# A nanobody against a LuxR-related regulator from Sutterella

Target, a Sutterella LuxR C-terminal-related transcriptional regulator, or possibly one domain of it: MRTEKLLAAIERALTIAQSLTSGEPEQTLDSTPASEDSSADEAARQAALTEAARTAFLSLSDRERQAALLAVSGLTNRQIAERLEIAVRTVEFHRAGSMRKLGCHSAAELKAKLSLVPEAREAFE

Starting binder, a 123-residue nanobody: QVQLVETGGGLVQAGGSLRLSCAASGSTSSLFRMGWFRQAPGKEREFVATIDVIIERTYYADSVKGRFTISRDNGKNMVYLQMHSLKPEDTAIYYCAAKAFSYNLPPGEYDYWGQGTQVTVSS

Here is the predicted structure of the unmutated complex.
Amino acid sequence: MRTEKLLAAIERALTIAQSLTSGEPEQTLDSTPASEDSSADEAARQAALTEAARTAFLSLSDRERQAALLAVSGLTNRQIAERLEIAVRTVEFHRAGSMRKLGCHSAAELKAKLSLVPEAREAFE
Amino acid sequence: QVQLVETGGGLVQAGGSLRLSCAASGSTSSLFRMGWFRQAPGKEREFVATIDVIIERTYYADSVKGRFTISRDNGKNMVYLQMHSLKPEDTAIYYCAAKAFSYNLPPGEYDYWGQGTQVTVSS
């Protein structure tokens, strides 16, 4: 097996459960009529959510991306500041920017959304 | 664009040690993974080791675990492969590779490759 495929397989395995448990904020399905083609509707909604998250992630500045990835990897703002050699207040600024552009309101939401994006998942998982 | 330059290859006796270096230059802030691959004559290129340059996790091929160590110099875009207990089977051209965030490549493929450096381990 080629090494690149092995690394991708390992990374996918490490993140699968998390992406499945992220919950879809727009999934208030109890209001949706039952018996529609719900499997196709769910697939379309997942694809749209994934593409929106991917577009937003790839539009982040390098600093916003770095701060977000380090945060979901478990580093505190102080640790991120040390790693990136910037002030803690600057980390807060970049994290706020990333949260706004990704439409996230909590660290758990940020991790769940980044887990939808293969490019992000490769970098933190 | 990113340019990768390997140095440190050479001839070494079995059981010896060697350190390879990879310098990245250009638009390196988008890189998130760097690593080493090798190709022996007549064989396919194979994975050796990678390091995630943002979170600094490392991964190794089974054949080199315990003998090779990948590391980086924080802030300098340098990645090193320290090789100990070298065997004739380690003889190959060693390539540095790097991944960036990009719309243009599928996940799991490396965007940039160096020209390679020869490592020859004699009996």
């Amino acid at each position: 097996m080629r090494t690149e495929k092995l690394l991708a397989a390992i990374e996918r395995a490490l993140t699968i459960a998390q992406s499945l448990t992220s919950g879809e904020p727009e999934q208030t399905l109890d209001s949706t009529p039952a018996s529609e083609d719900s499997s196709a509707d769910e697939a379309a909604r997942q694809a749209a959510l994934t593409e929106a998250a991917r577009t937003a992630f790839l539009s982040l500045s390098d600093r916003e991306r770095q701060a977000a990835l380090l945060a979901v990897s478990g580093l505190t703002n102080r640790q991120i500041a040390e790693r990136l050699e910037i002030a803690v207040r600057t980390v807060e600024f970049h994290r706020a920017g990333s949260m706004r552009k990704l439409g996230c309101h909590s660290a758990a939401e940020l991790k769940a959304k980044l887990s939808l994006v293969p490019e992000a998942r490769e970098a933190f998982e | 664009q990113v340019q990768l330059v390997e140095t440190g290859g050479g001839l070494v006796q079995a059981g010896g040690s060697l350190r390879l270096s990879c310098a990245a230059s250009g638009s390196t802030s988008s890189l998130f993974r760097m690593g080493w691959f090798r190709q022996a004559p007549g064989k396919e290129r194979e994975f050796v080791a990678t390091i995630d340059v943002i979170i600094e996790r490392t991964y190794y091929a089974d054949s080199v675990k315990g003998r090779f160590t990948i590391s980086r110099d924080n802030g300098k875009n340098m990645v090193y492969l320290q090789m100990h207990s070298l065997k004739p089977e380690d003889t190959a051209i060693y390539y540095c590779a790097a991944k960036a965030f990009s719309y243009n490549l599928p996940p799991g493929e490396y965007d940039y490759w160096g020209q390679g450096t020869q490592v020859t381990v004699s009996s």

The target site is mostly helical, with residues from the stretch Glu51 to Arg83 and from Pro118 to Glu125 at the chain's end. It mixes charged and nonpolar side chains. Numbering runs sequentially along each chain, without an antibody scheme, and all substitutions are in the binder. Every structure and binding effect here comes from computation, not experiment.

## Round 1: R33N

Problem: Relative to the starting design, would R33N be expected to raise or lower binding?

Solution: Lower it, most likely. CDR1 loses a positive charge, but neither version can be placed reliably on the target, so no contact explains the result.

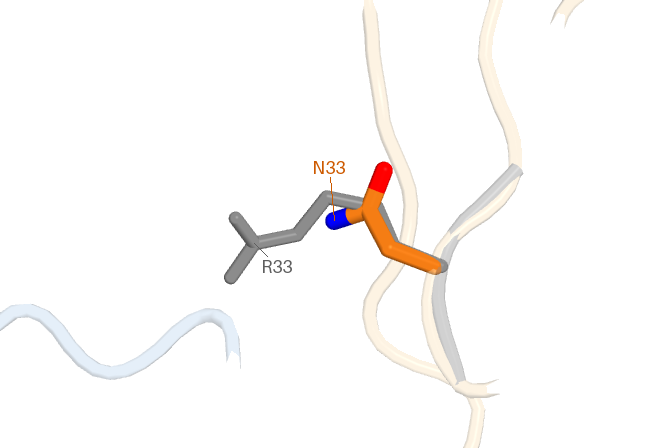
R33N with no target residue near enough to draw; close-ups show old side chains in gray, new ones in orange and target residues in blue. The close-ups each come from a single predicted structure, whose polar contacts are dashed; a bond that most other predictions lack is treated as absent in the text.

## Round 2: F32N

Problem: Is F32N a neutral change for predicted binding?

Solution: No, it's detrimental. A small amide replaces an aromatic ring in CDR1. The binding position remains uncertain, and so does the cause.

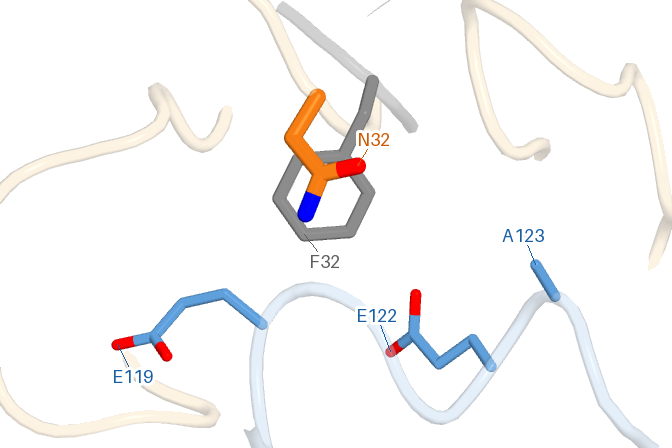
F32N with target Glu119, Glu122 and Ala123.

## Round 3: Y110K

Problem: Does Y110K reduce predicted binding?

Solution: Yes, it reduces it. CDR3 trades a ring for a flexible positive side chain, again with no dependable interface to interpret.

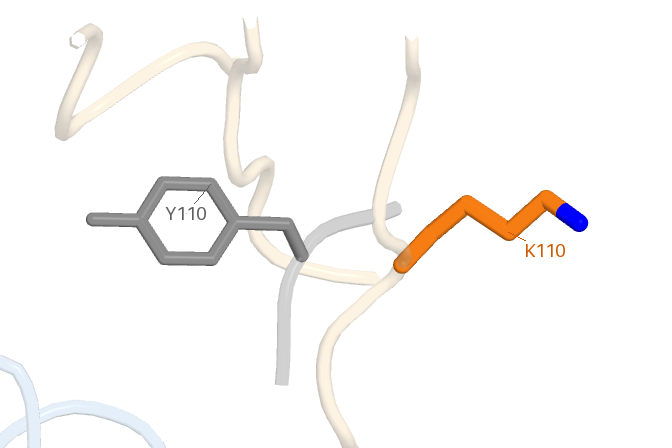
Y110K, with no target residue near enough to draw.

## Round 4: R33Y + I55R + E109Y

Problem: Should R33Y + I55R + E109Y be considered a downgrade from the starting design?

Solution: Yes, a predicted downgrade. Each CDR changes in charge, the placement stays unresolved, and no single substitution can be blamed.

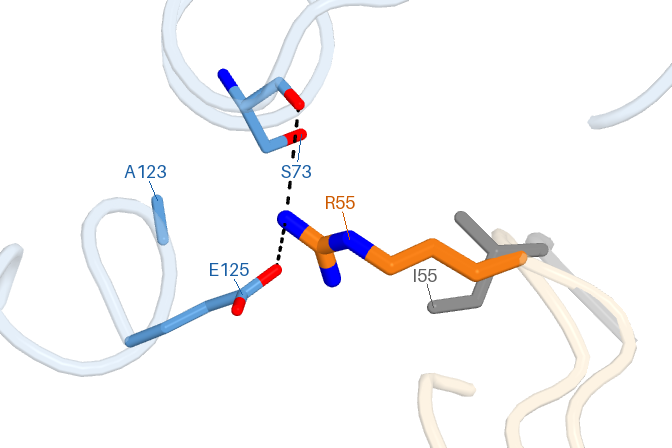
I55R with target Ser73, Ala123 and Glu125.

## Round 5: F32Y

Problem: Does F32Y affect how the nanobody binds?

Solution: It seems to: predicted binding improves greatly. A well-defined complex appears, with binder Tyr32 lying against target Glu119, Glu122 and Ala123 and hydrogen bonding to Glu122. Phenylalanine offers only a ring and asparagine only a short polar group, so this acidic patch may prefer a ring with a polar tip. F32Y is carried forward.

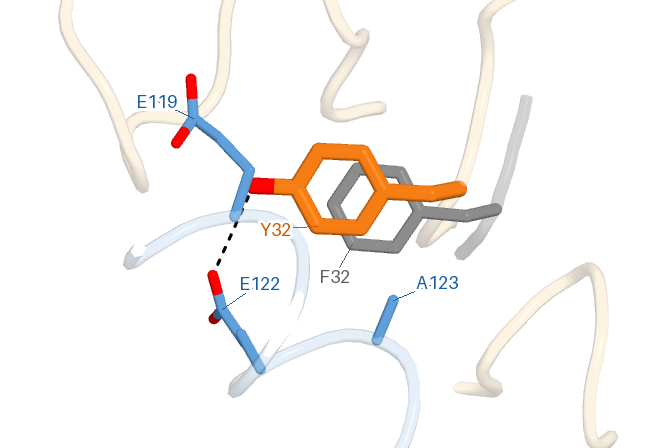
F32Y with target Glu119, Glu122 and Ala123.

## Round 6: P107L

Problem: Relative to the best design so far, would P107L be expected to raise or lower binding?

Solution: Lower it, most likely. In CDR3, proline touches target Arg54 and Pro118, whereas leucine touches Pro118 and Glu119. Binder Ser29 gains contact with target Asp62, but the backbone of binder Leu105 loses its hydrogen bond to target Arg54. Letting go of that arginine may be the cost.

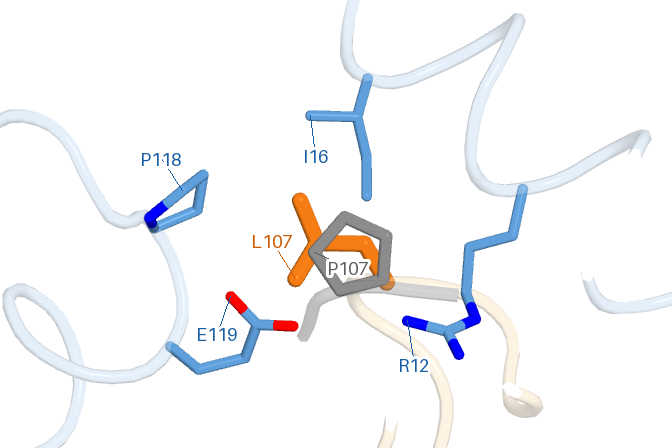
P107L with target Arg12, Ile16, Pro118 and Glu119.

## Round 7: R33K

Problem: Is R33K neutral as far as predicted binding goes?

Solution: No, it's beneficial. Binder Arg33 makes a salt bridge to target Glu122 and hydrogen bonds to its backbone, while lysine simply rests against it. The charge is preserved, but the contacts don't explain the gain. R33K is kept.

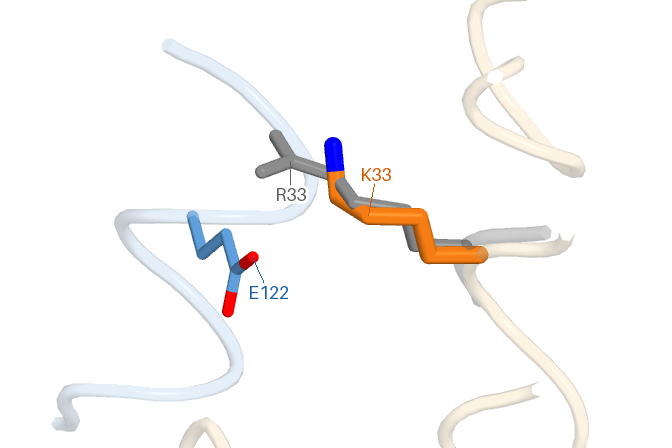
R33K with target Glu122.

## Round 8: D52N + Y103R + G108E

Problem: Does D52N + Y103R + G108E reduce predicted binding?

Solution: No, it increases it. In CDR2, Asp52 only grazes target Glu122 and Ala123, whereas Asn52 hydrogen bonds to Glu122, plausibly also relieving repulsion between acids. In CDR3, Tyr103 lies against target Thr55 and Leu58, bonding to the Thr55 backbone. Arg103 still touches Leu58 and hydrogen bonds to Thr55, and it adds a salt bridge to target Glu51, despite the like charge of target Arg54 nearby. Binder Gly108 brushes target Glu119 and Glu122, while Glu108 has no lasting contact.

The nanobody shifts, bringing its Ile55 against target Leu69, Glu122 and Ala123, as its Tyr32 leaves Glu122 and Ala123. The three substitutions share the credit and are carried forward.

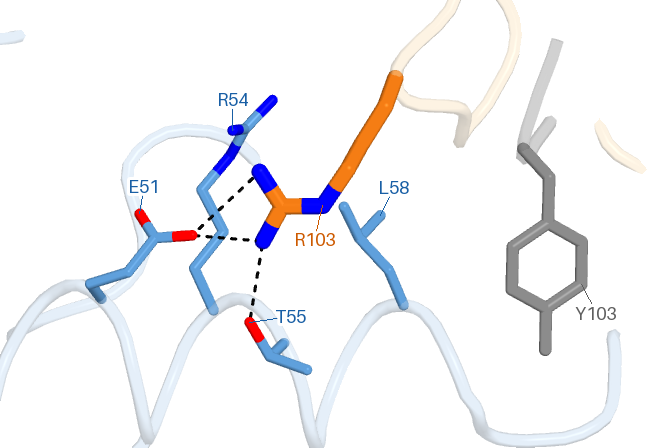
Y103R with target Glu51, Arg54, Thr55 and Leu58.

## Round 9: I55Q

Problem: Should I55Q count as a downgrade from the best design so far?

Solution: Yes, a large predicted downgrade. In CDR2, glutamine gives up isoleucine's contacts with target Leu69, Glu122 and Ala123 for Ser73 and Phe124, bonding to the Phe124 backbone. The binder moves, and its Tyr32 regains Glu122 and Ala123. However, its Asn52 and Arg57 lose hydrogen bonds to Glu122, and its Ile54 leaves target Gln66. A nonpolar side chain against Leu69 and Ala123 probably helps hold CDR2 in place.

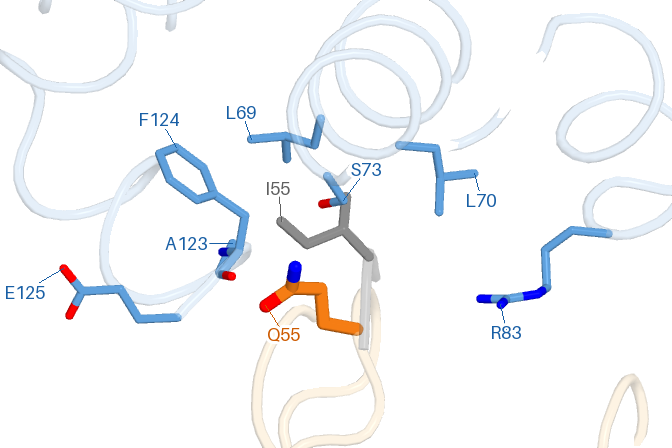
I55Q with target Leu69, Ser73, Ala123, Phe124 and neighbors.

## Round 10: I55F + E56K + R103K

Problem: Does I55F + E56K + R103K affect binding?

Solution: It seems to: predicted binding weakens sharply. Binder Phe55 spreads over target Leu69, Leu70, Ser73, Ala123 and Phe124, leaving Glu122. Binder Lys56 touches target Arg83 as glutamate does, but puts like charges together. Binder Lys103 keeps target Leu58 while losing the bonds to Glu51 and Thr55. The nanobody shifts, and its Asn52 loses the hydrogen bond to Glu122. Repulsion and lost polar bonds may outweigh the broader packing, though the effects cannot be separated.

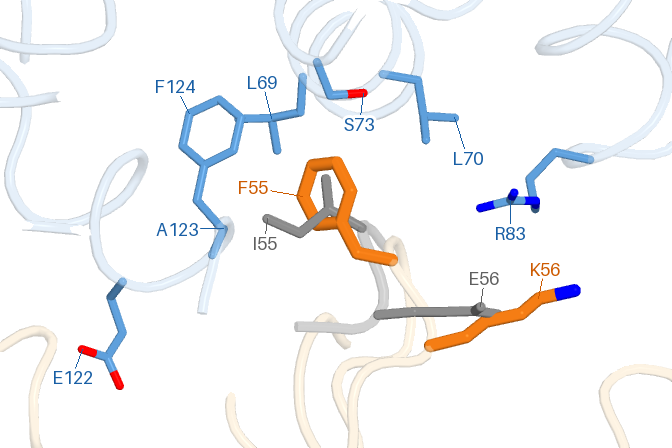
I55F + E56K with target Leu69, Leu70, Arg83, Phe124 and neighbors.

## Round 11: S29T + R57G + Y110V

Problem: Would S29T + R57G + Y110V be expected to raise or lower binding?

Solution: Lower it considerably, most likely. In CDR1, Thr29 preserves serine's hydrogen bonds to target Asp62 and Gln66, and binder position 110 has no steady contact either way. Glycine, however, removes binder Arg57's contact with target Glu125 and its bonds to the backbones of Glu122 and Glu125. As the complex rearranges, binder Ile55 also leaves target Leu69 and Glu122. R57G is the likeliest cause, but it is not tested alone.

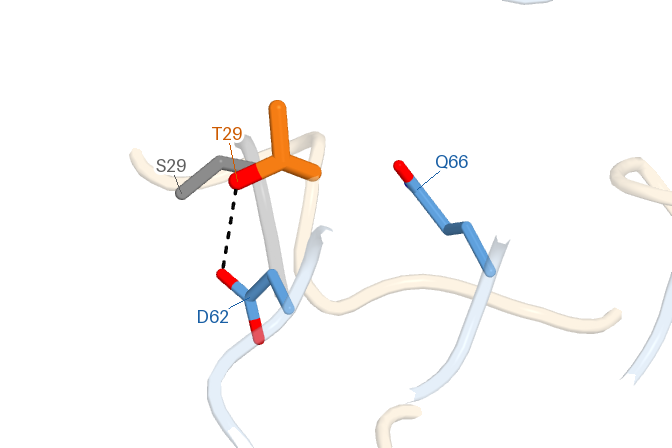
S29T with target Asp62 and Gln66.

## Round 12: K33R + E56L + F101Y

Problem: Is K33R + E56L + F101Y neutral for predicted binding?

Solution: No, it's detrimental. Binder Lys33 by now forms a salt bridge with target Glu122, as does arginine. Binder Leu56 still touches target Arg83 but has no complementary charge. In CDR3, Phe101 contacts target Phe57, Leu58, Arg65, Leu69 and Glu119, and tyrosine loses the leucines. Its hydroxyl may suit this greasy patch poorly, though any of the substitutions could contribute. The binder shifts, and a new hydrogen bond from its Tyr59 to target Glu122 does not rescue it.

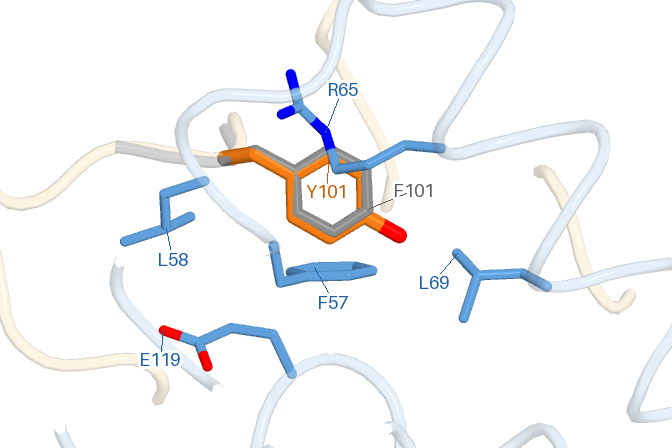
F101Y with target Phe57, Leu58, Arg65, Leu69 and Glu119.

## Round 13: Y32P + R57S + P107I

Problem: Does Y32P + R57S + P107I reduce predicted binding?

Solution: Yes, severely. The binder can no longer be placed reliably. It gives up Tyr32 against target Glu119, Arg57 against target Glu122 and Glu125, and Pro107 against target Pro118. Losing supports in all three CDRs may be too much, but their shares are unknown.

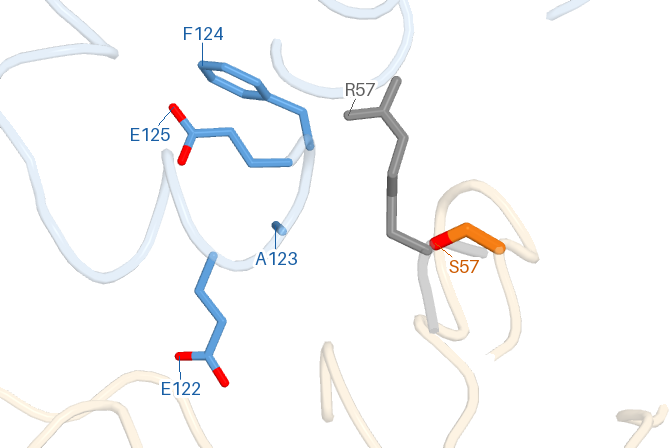
R57S with target Glu122, Ala123, Phe124 and Glu125.

## Round 14: F101I

Problem: Is F101I a downgrade from the best design so far?

Solution: Yes, a predicted downgrade. Like tyrosine, isoleucine keeps target Phe57, Arg65 and Glu119 but loses Leu58 and Leu69. Being nonpolar is apparently not enough: the size and shape of binder Phe101 seem to matter too.

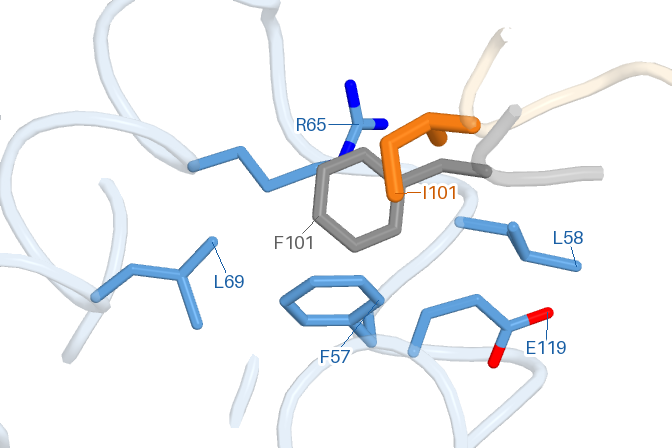
F101I with target Phe57, Leu58, Arg65, Leu69 and Glu119.

## Round 15: E56D + L105V + P107L

Problem: Does E56D + L105V + P107L affect binding?

Solution: It seems to: predicted binding improves. Binder Glu56 merely touches target Arg83, whereas the shorter aspartate forms a salt bridge, although binder framework residue Arg72 now sits near that same positive charge. Neither residue at binder position 105 makes steady contact. Binder Leu107 extends proline's contact with target Pro118 to Arg54 and Glu119. In round 6 the same substitution loses Arg54 and fares worse, so its value may depend on its surroundings, or its partners may supply the gain. All three are kept.

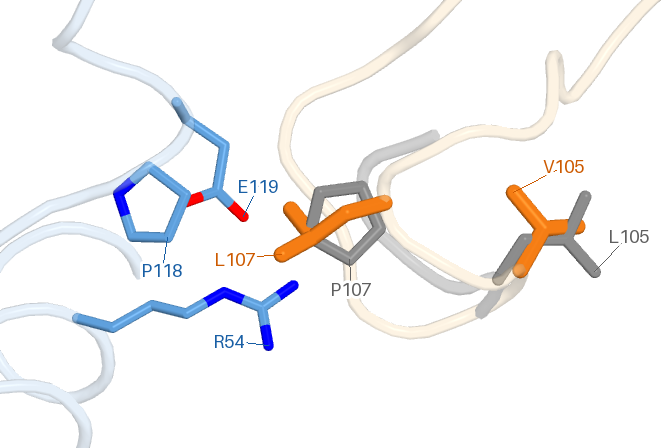
P107L + L105V with target Arg54, Pro118 and Glu119.

## The resulting design

The best design overall carries F32Y + R33K + D52N + E56D + Y103R + L105V + P107L + G108E. It has a confidently modelled interface and is predicted to bind far better than the start.

Final sequence: QVQLVETGGGLVQAGGSLRLSCAASGSTSSLYKMGWFRQAPGKEREFVATINVIIDRTYYADSVKGRFTISRDNGKNMVYLQMHSLKPEDTAIYYCAAKAFSRNVPLEEYDYWGQGTQVTVSS

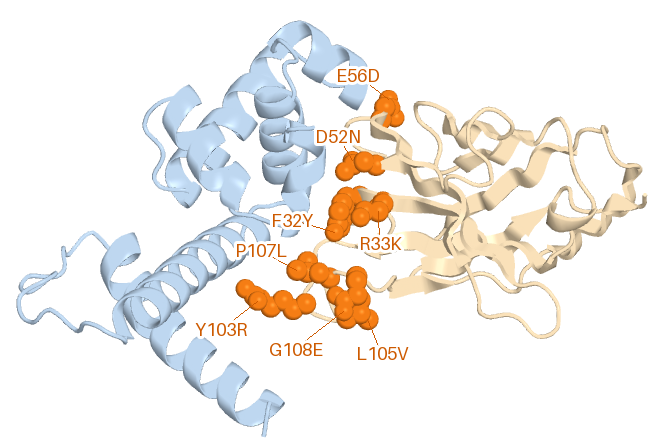
The final complex, with the target pale blue, the binder pale orange and side chains that differ from the start as orange spheres.

## What this target wants

The predictions favor surrounding the target's acidic end, Glu119 to Glu125, with binder Tyr32, Lys33, Asn52, Arg57 and Tyr59, which offer rings, positive charges and hydrogen-bond donors. Over the nonpolar patch around target Leu69, they favor binder Ile54, Ile55 and Phe101. Around the edges, binder Asp56 pairs with target Arg83, Arg103 with target Glu51, and Ser29 with target Asp62, while binder Leu107 covers target Arg54, Pro118 and Glu119.

The predictions disfavor glutamine at binder position 55 and isoleucine at 101. Less certainly, since these changes come in groups, they argue against a positive charge facing target Arg83, shortening binder Arg57 or Arg103, and replacing binder Tyr32 with proline.